# Side-chain changes in a nanobody against a bacterial nucleotidyltransferase

The target is a bacterial nucleotidyltransferase.

Target sequence: MTDTIRNKKQIIELLKQNDQKIKSFGVSKIGLFGSFVKNIQNKNSDIDLIVEFEEGEKSYSKFINLAFFLEELLGRKVDLLTDKSLSPHLGHYILNETEYVPL

Starting nanobody sequence: EVQLAESGGGLVEPGGSLRLSCAASGRIAGIFEMGWGRQAPGKQRELVATIRYSGRKVYVDSVKGRFTISRDNAKNTVYLQMNSLKPEDTAVYYCNADVFTFDGDSEESWGQGTQVTVSS

In silico complex, binder last:
């Protein structure tokens, strides 16, 4: 990991450039939320991503391997959520701010 | 199919400390998130603290600096160290887990609760 991601645009471009690899994990949608979407990130900020899997494709193995791939791709720690892992108290705030990348 | 076993609640004076434990068992392929909610008398259940697979910890503002969540991955166990306890921390504390089963979906589970009472 030699380059440091600094902004939302860089994240979105890398996700788009790797859309086929991301789809190979069974992912149908991927979105960015949190500090990078709100432009309040700093040098220690994790990248917050949410994914949806195609029906029948979700497994712990695919989830965790996808998370590792995204960390390698983006050069930062990634906090990866699924649509079913959203807290009832925070879920709609996350969904409201999420910027999805077409895959 | 996932079972959560809580312990560590009790009666404590203001300023005191308690440590809650919760062990997850059953058919678990992996743990996405574990944590604690609480429900005070006459109030809605609120999330207190969580720890995700990534190690990311989230706390409600009212406990930041006083409570510390931690996890023992080998035991599928989460802990909540509660320091500087106040009467307003009085509640039933519920363990919460969001886990992957071998069927592929993640499932949320809650424990039966353990009472924490902070009183002189």

Every structure and every effect on binding described here is computed by a predictive model, not measured.

## 1. Ala29Phe and Asp98Asn

In the starting design, the first baseline, binder Ala29 in CDR1 grazes target Tyr60, and binder Asp98 in CDR3 lies at the edge of target Lys84 and Ser85. With both changed, computed binding goes down sharply, and the baseline stays. The model cannot place this variant reliably, so the effects of added bulk and lost charge remain unresolved.

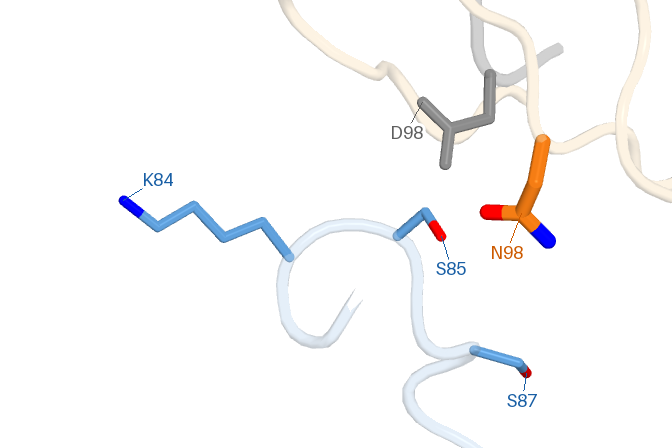
Asp98Asn near target Lys84 and Ser85, with the old side chain gray, the new one orange and target residues blue. Only one of the repeated predictions is pictured each time, with dashes for its possible hydrogen bonds; the text goes by what most predictions agree on, which may be fewer bonds.

## 2. Arg56Asn and Phe100Ile

The binder's Arg56 (CDR2) forms salt bridges with target Asp48 and Asp79, while its Phe100 (CDR3) rests against target Lys58, Ser59, Tyr60 and Phe63. The variant is predicted to bind far more weakly and is dropped. No dependable complex emerges, but a short, neutral asparagine cannot replace those salt bridges, and isoleucine may fit the aromatic patch poorly.

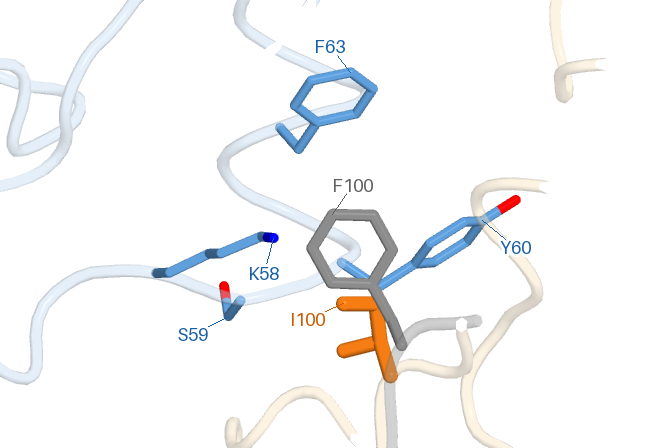
Phe100Ile beside target Lys58, Ser59, Tyr60 and Phe63.

## 3. Phe100Leu and Gly104Leu

Leucine replaces both binder Phe100, on that same patch, and binder Gly104, a CDR3 residue that skims target Lys58 and Ser59. Computed binding falls steeply, and neither change is kept. The new contacts are uncertain; leucine at 104 may crowd the loop or restrict a backbone shape that glycine allows.

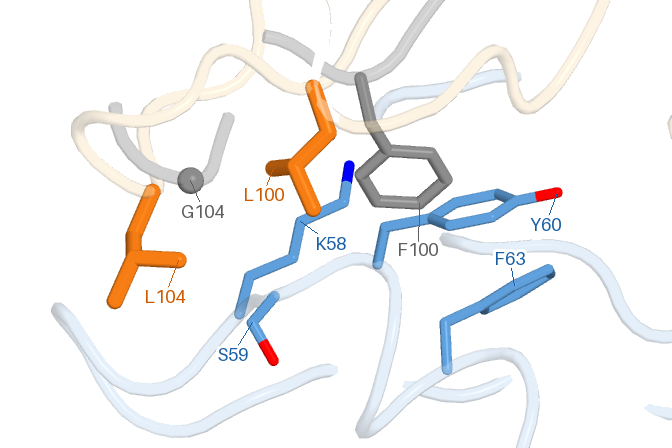
Phe100Leu and Gly104Leu with target Lys58, Ser59, Tyr60 and Phe63.

## 4. Tyr53Trp and Gly104Gln

Binder Tyr53 in CDR2 lies against the target helix carrying Phe63, Ile64 and Ala67, and against target Leu80, whose backbone it hydrogen-bonds. It changes together with the binder's peripheral Gly104. The variant is predicted to bind more weakly, so the baseline holds. Its placement is unreliable, but tryptophan is larger and lacks the hydroxyl that probably anchors tyrosine to the target strand.

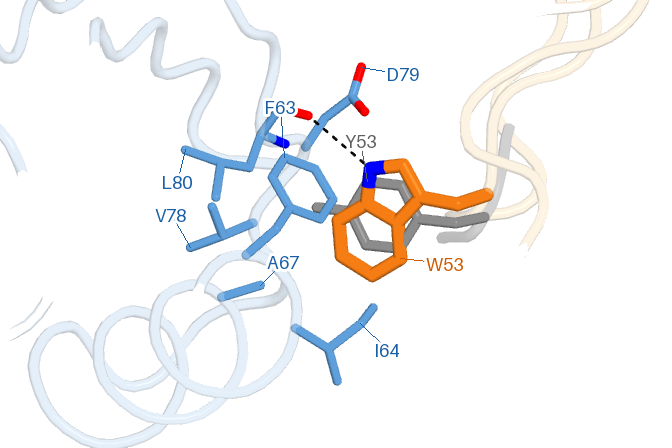
Tyr53Trp among target Phe63, Ile64, Ala67 and Leu80.

## 5. Tyr53Lys and Phe100Val

Both binder rings replaced here touch target Phe63, with Tyr53 also reaching target Leu80 and Phe100 target Tyr60. Computed binding goes down by a wide margin, and the variant is set aside. No trustworthy structure results. A charged lysine and a small valine would plausibly leave the hydrophobic face of the helix poorly covered.

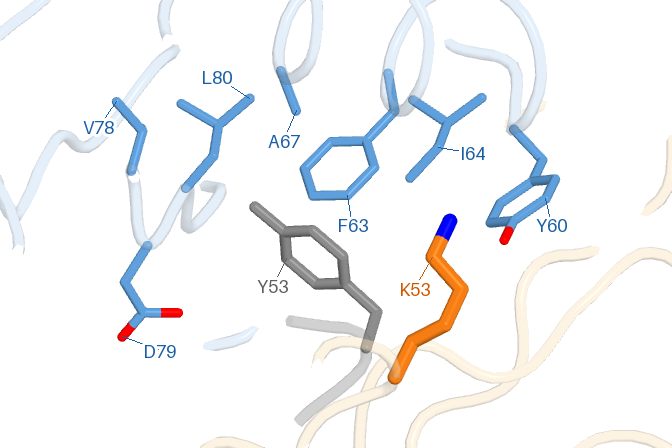
Tyr53Lys, laid onto the baseline's pose, with target Phe63, Ile64, Ala67 and Leu80.

## 6. Phe100Leu and Ser106Glu

Binder Phe100 covers target Lys58, Ser59, Tyr60 and Phe63, and binder Ser106, also in CDR3, hydrogen-bonds to that lysine. This variant is predicted to bind more tightly and becomes the baseline, carrying both changes forward.

Glu106 forms a salt bridge with target Lys58, hydrogen-bonds to target Thr82, and lies against both as well as target Lys84. Leu100 keeps the old contacts except Phe63. In CDR1, binder Ile31 gains a backbone hydrogen bond to target Tyr60, and binder Phe32 shifts from target Leu81 to Tyr60 and Thr82. The longer, acidic side chain between the lysines probably supplies the gain, though it is not tested alone. Variant 3 shares Leu100, so either Gly104Leu was the problem there or Glu106 compensates here.

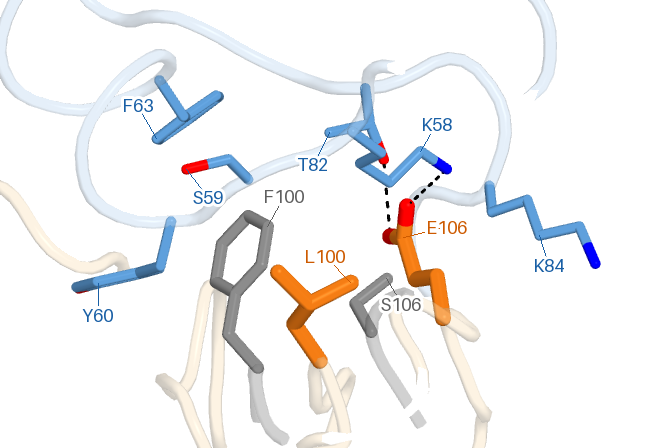
Phe100Leu and Ser106Glu with target Lys58, Tyr60, Phe63, Thr82 and Lys84.

## 7. Phe32Gly and Met34Phe

In the binder's CDR1, Phe32 now sits against target Tyr60, Phe63 and Thr82, whereas Met34 has no lasting contact with the target. A large drop in computed binding follows, and the baseline is retained. The complex is poorly defined, but glycine likely leaves a gap that a ring at position 34 cannot fill.

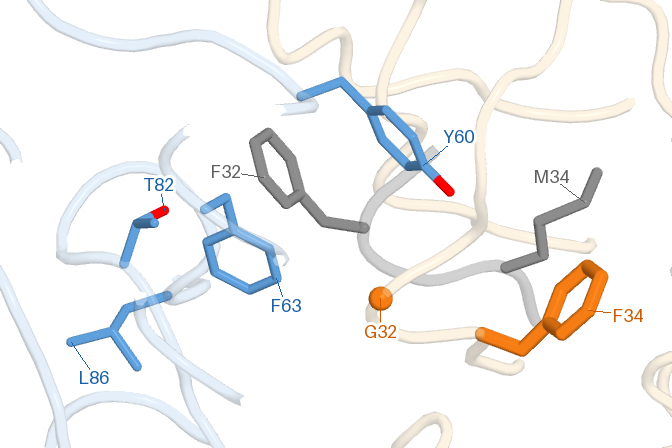
Phe32Gly and Met34Phe near target Tyr60, Phe63 and Thr82.

## 8. Ser54Glu and Arg56Phe

Binder Ser54 in CDR2 brushes target Asp79, and binder Arg56 pairs with target Asp48 and Asp79. Predicted binding is much weaker, and both changes are discarded. Although the model settles on no clear arrangement, electrostatics offers a reason: the variant removes a positive charge and adds a negative one beside an acidic patch.

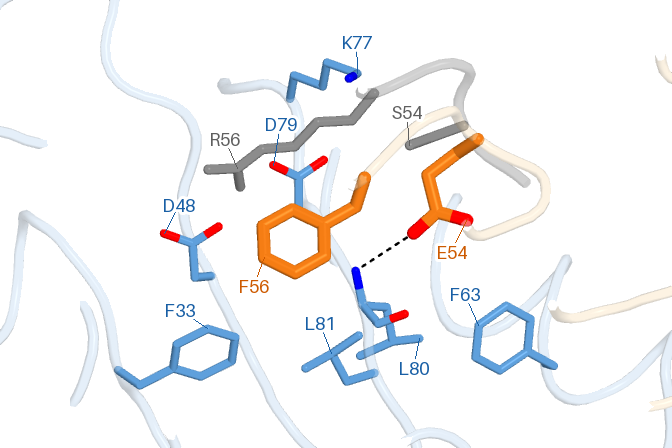
Ser54Glu and Arg56Phe near target Asp48, Lys77 and Asp79.

## 9. Ala97Val and Gly104Asp

Binder Ala97 in CDR3 makes no consistent target contact, and binder Gly104 only just reaches target Lys58. Computed binding goes down, leaving the baseline in place. Val97 still does not engage the target, and Asp104 remains marginal to Lys58, so the contacts do not explain the loss.

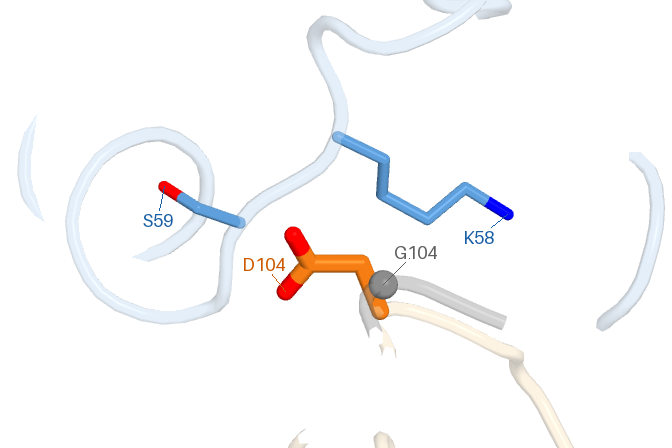
Gly104Asp beside target Lys58 and Ser59.

## 10. Phe32Leu and Gly104Asp

The same change at binder Gly104 now accompanies one at binder Phe32, which contacts target Tyr60, Phe63 and Thr82. Computed binding is essentially unchanged, and the baseline stays.

Leu32 keeps target Tyr60 and Phe63, and Asp104 settles against target Lys58 and Ser59. Binder Ile31 loses its hydrogen bond, and binder Leu100 leaves target Ser59. Leucine seems an adequate hydrophobic substitute here, although gains and losses may cancel. The result also casts suspicion on Ala97Val in variant 9.

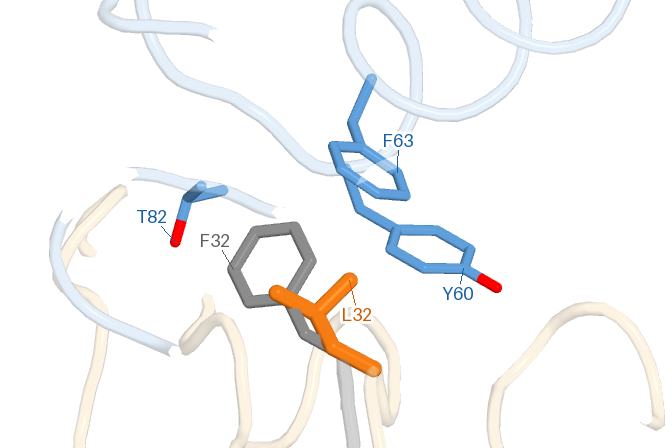
Phe32Leu with target Tyr60, Phe63 and Thr82.

## 11. Asp98Asn and Glu108Asp

Binder Asp98 lightly touches target Thr82, Lys84 and Ser85, while binder Glu108, late in CDR3, has no stable target partner. The variant is predicted to bind more weakly and is not adopted. Asn98 rests on target Ser85 and Asp108 remains unengaged, which reveals no obvious cause.

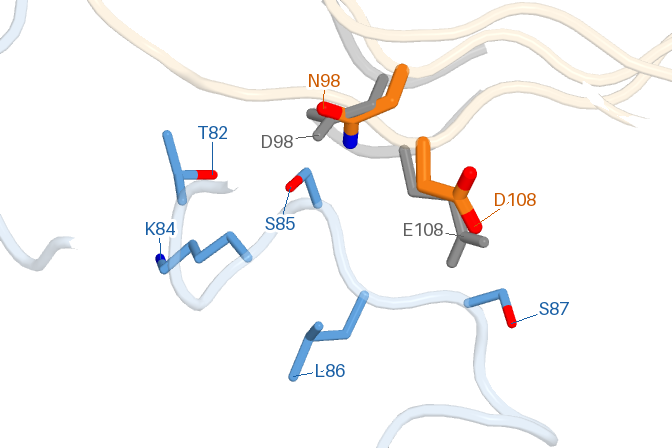
Asp98Asn and Glu108Asp with target Thr82, Lys84 and Ser85.

## 12. Gly30Val and Asp98Arg

Binder Gly30 in CDR1 grazes target Tyr60, and binder Asp98 borders target Thr82, Lys84 and Ser85. Together the changes send computed binding far down, and the baseline stands. No reliable contacts can be read. Valine may strain CDR1, and arginine may be repelled by target Lys84.

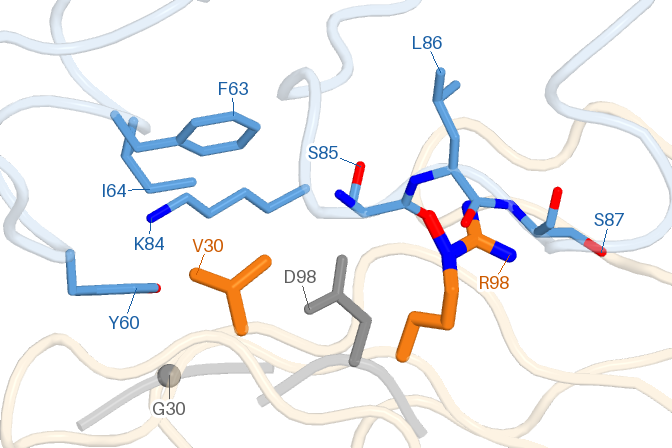
Gly30Val and Asp98Arg with target Tyr60, Phe63, Lys84 and Ser85.

## 13. Gly30Thr and Glu106Met

This variant changes binder Gly30, near target Tyr60, and binder Glu106, which engages target Lys58, Thr82 and Lys84. It is predicted to bind much more weakly and is rejected. Its position on the target is doubtful, but methionine lacks the carboxylate behind the salt bridge and hydrogen bond. Losing the glycine may also contribute.

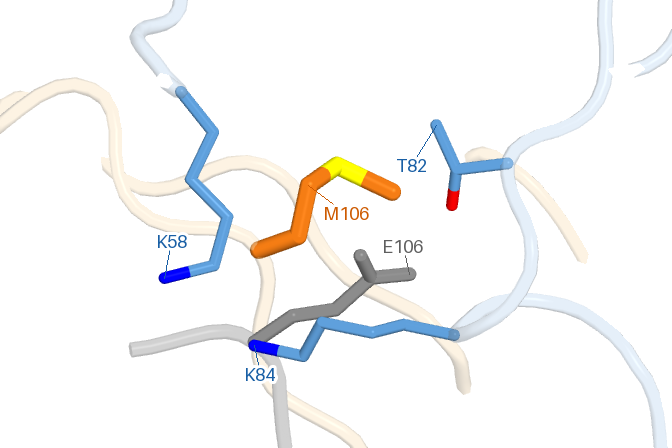
Glu106Met among target Lys58, Thr82 and Lys84.

## 14. Ala29Pro and Asp98Asn

Both binder residues are peripheral, Ala29 by target Tyr60 and Asp98 by target Thr82, Lys84 and Ser85. Computed binding drops heavily, so the baseline continues. Without a credible complex the cause is open, though proline could distort the CDR1 backbone.

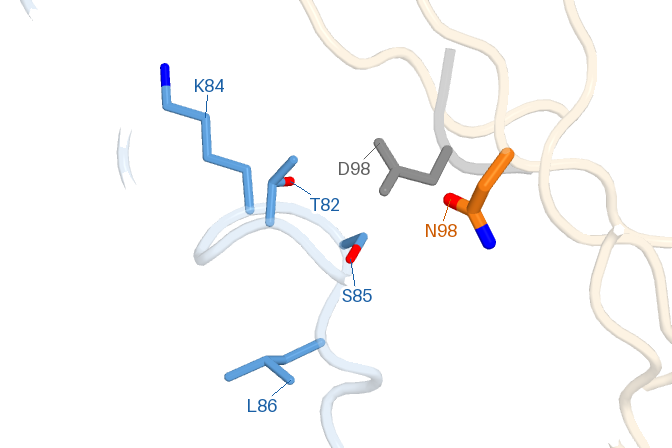
Asp98Asn near target Thr82, Lys84 and Ser85.

## 15. Gly30Trp and Gly104Glu

Side chains are added at binder Gly30, which skims target Tyr60, and binder Gly104, which skims target Lys58. The prediction is for far weaker binding, and neither change is retained. The model finds no convincing fit. Every replacement of Gly30 so far accompanies a large loss, suggesting that the loop needs glycine's small size or flexibility.

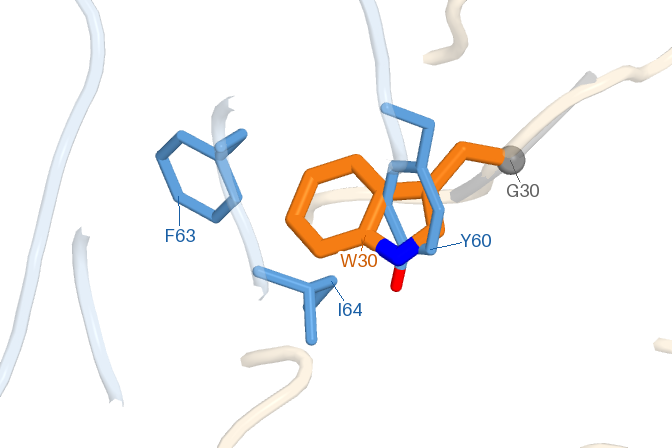
Gly30Trp, laid onto the baseline's pose, near target Tyr60, Phe63 and Ile64.

## 16. Gly30Lys and Glu33Ile

Within the binder's CDR1, Gly30 has its slight contact with target Tyr60, and Glu33 has no persistent one. Computed binding again goes down sharply, and the baseline is kept. The binding geometry is unresolved. The result fits a need for glycine at 30, but a structural role for Glu33 cannot be excluded.

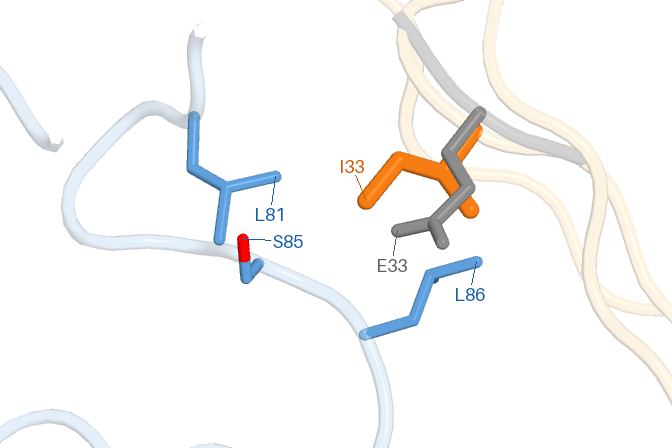
Glu33Ile, laid onto the baseline's pose, with target Leu81, Ser85 and Leu86.

## 17. Tyr53Met and Glu108His

Binder Tyr53 spans target Phe63, Ile64, Ala67 and Leu80, while binder Glu108 has no regular target contact. This pair is predicted to bind far more weakly and is not carried forward. New contacts cannot be assigned with confidence. Methionine is hydrophobic but offers neither ring nor hydroxyl, both of which this site probably prefers.

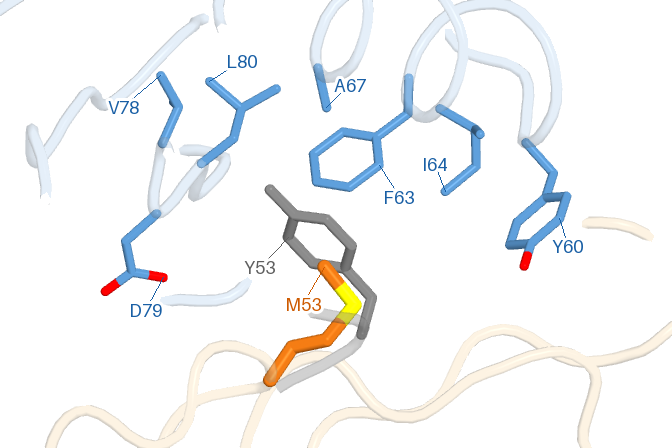
Tyr53Met among target Phe63, Ile64, Ala67 and Leu80.

## 18. Asp98Asn and Leu100Phe

Binder Asp98 sits at the margin of target Thr82, Lys84 and Ser85, and binder Leu100 lies on target Lys58, Ser59 and Tyr60. Computed binding goes up, and the variant becomes the baseline.

The restored Phe100 contacts target Lys58, Tyr60 and Phe63, while Asn98 holds no lasting target contact. Binder Phe32 returns from target Tyr60 and Thr82 to Leu81 and Ser85, and binder Ile31 loses its hydrogen bond. Renewed aromatic packing on target Phe63 is the likelier source of the gain, since Asp98Asn also appears in variants 1, 11 and 14, where computed binding fell. Neither change is isolated, however.

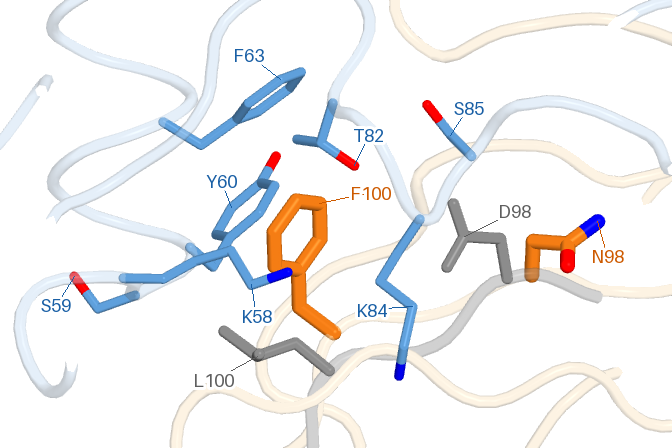
Asp98Asn and Leu100Phe with target Lys58, Tyr60, Phe63, Lys84 and Ser85.

## The resulting design

Variant 18 is the best overall, differing from the start by Asp98Asn and Ser106Glu. It is predicted to bind far more tightly than the starting design, and its interface is modelled with moderate confidence.

Final sequence: EVQLAESGGGLVEPGGSLRLSCAASGRIAGIFEMGWGRQAPGKQRELVATIRYSGRKVYVDSVKGRFTISRDNAKNTVYLQMNSLKPEDTAVYYCNANVFTFDGDEEESWGQGTQVTVSS

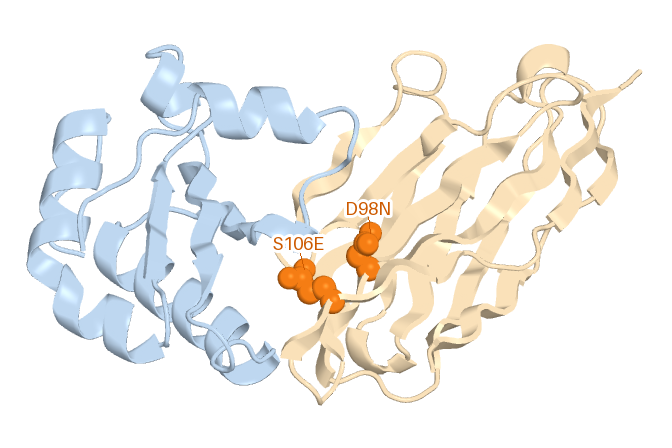
The final complex, with the target pale blue, the binder pale orange and side chains that differ from the start as orange spheres.

## What the predictions favor

The predictions favor aromatic side chains around target Phe63. Binder Tyr53 links that helix to the backbone of target Leu80, binder Phe100 also covers target Lys58 and Tyr60, and binder Phe32 extends to target Leu81 and Ser85. Leucine can serve at 32 or 100 in some combinations.

Around this core, they favor complementary charges. Binder Arg52 and Arg56 pair with target Asp79, Arg56 also reaches target Asp48, and the binder's small Ser54 hydrogen-bonds to Asp79. In CDR3, binder Glu106 engages target Lys58 and Thr82, and binder Asp105 pairs with target Lys84.

Because changes always come in pairs, what to avoid in the binder is inferred. The predictions argue against replacing Tyr53, removing the charge at 56 or 106, adding an acid at 54, stripping the side chain from 32, or using isoleucine or valine at 100. They also favor keeping Ala29 and Gly30, and usually Gly104, even though these small residues hardly contact the target.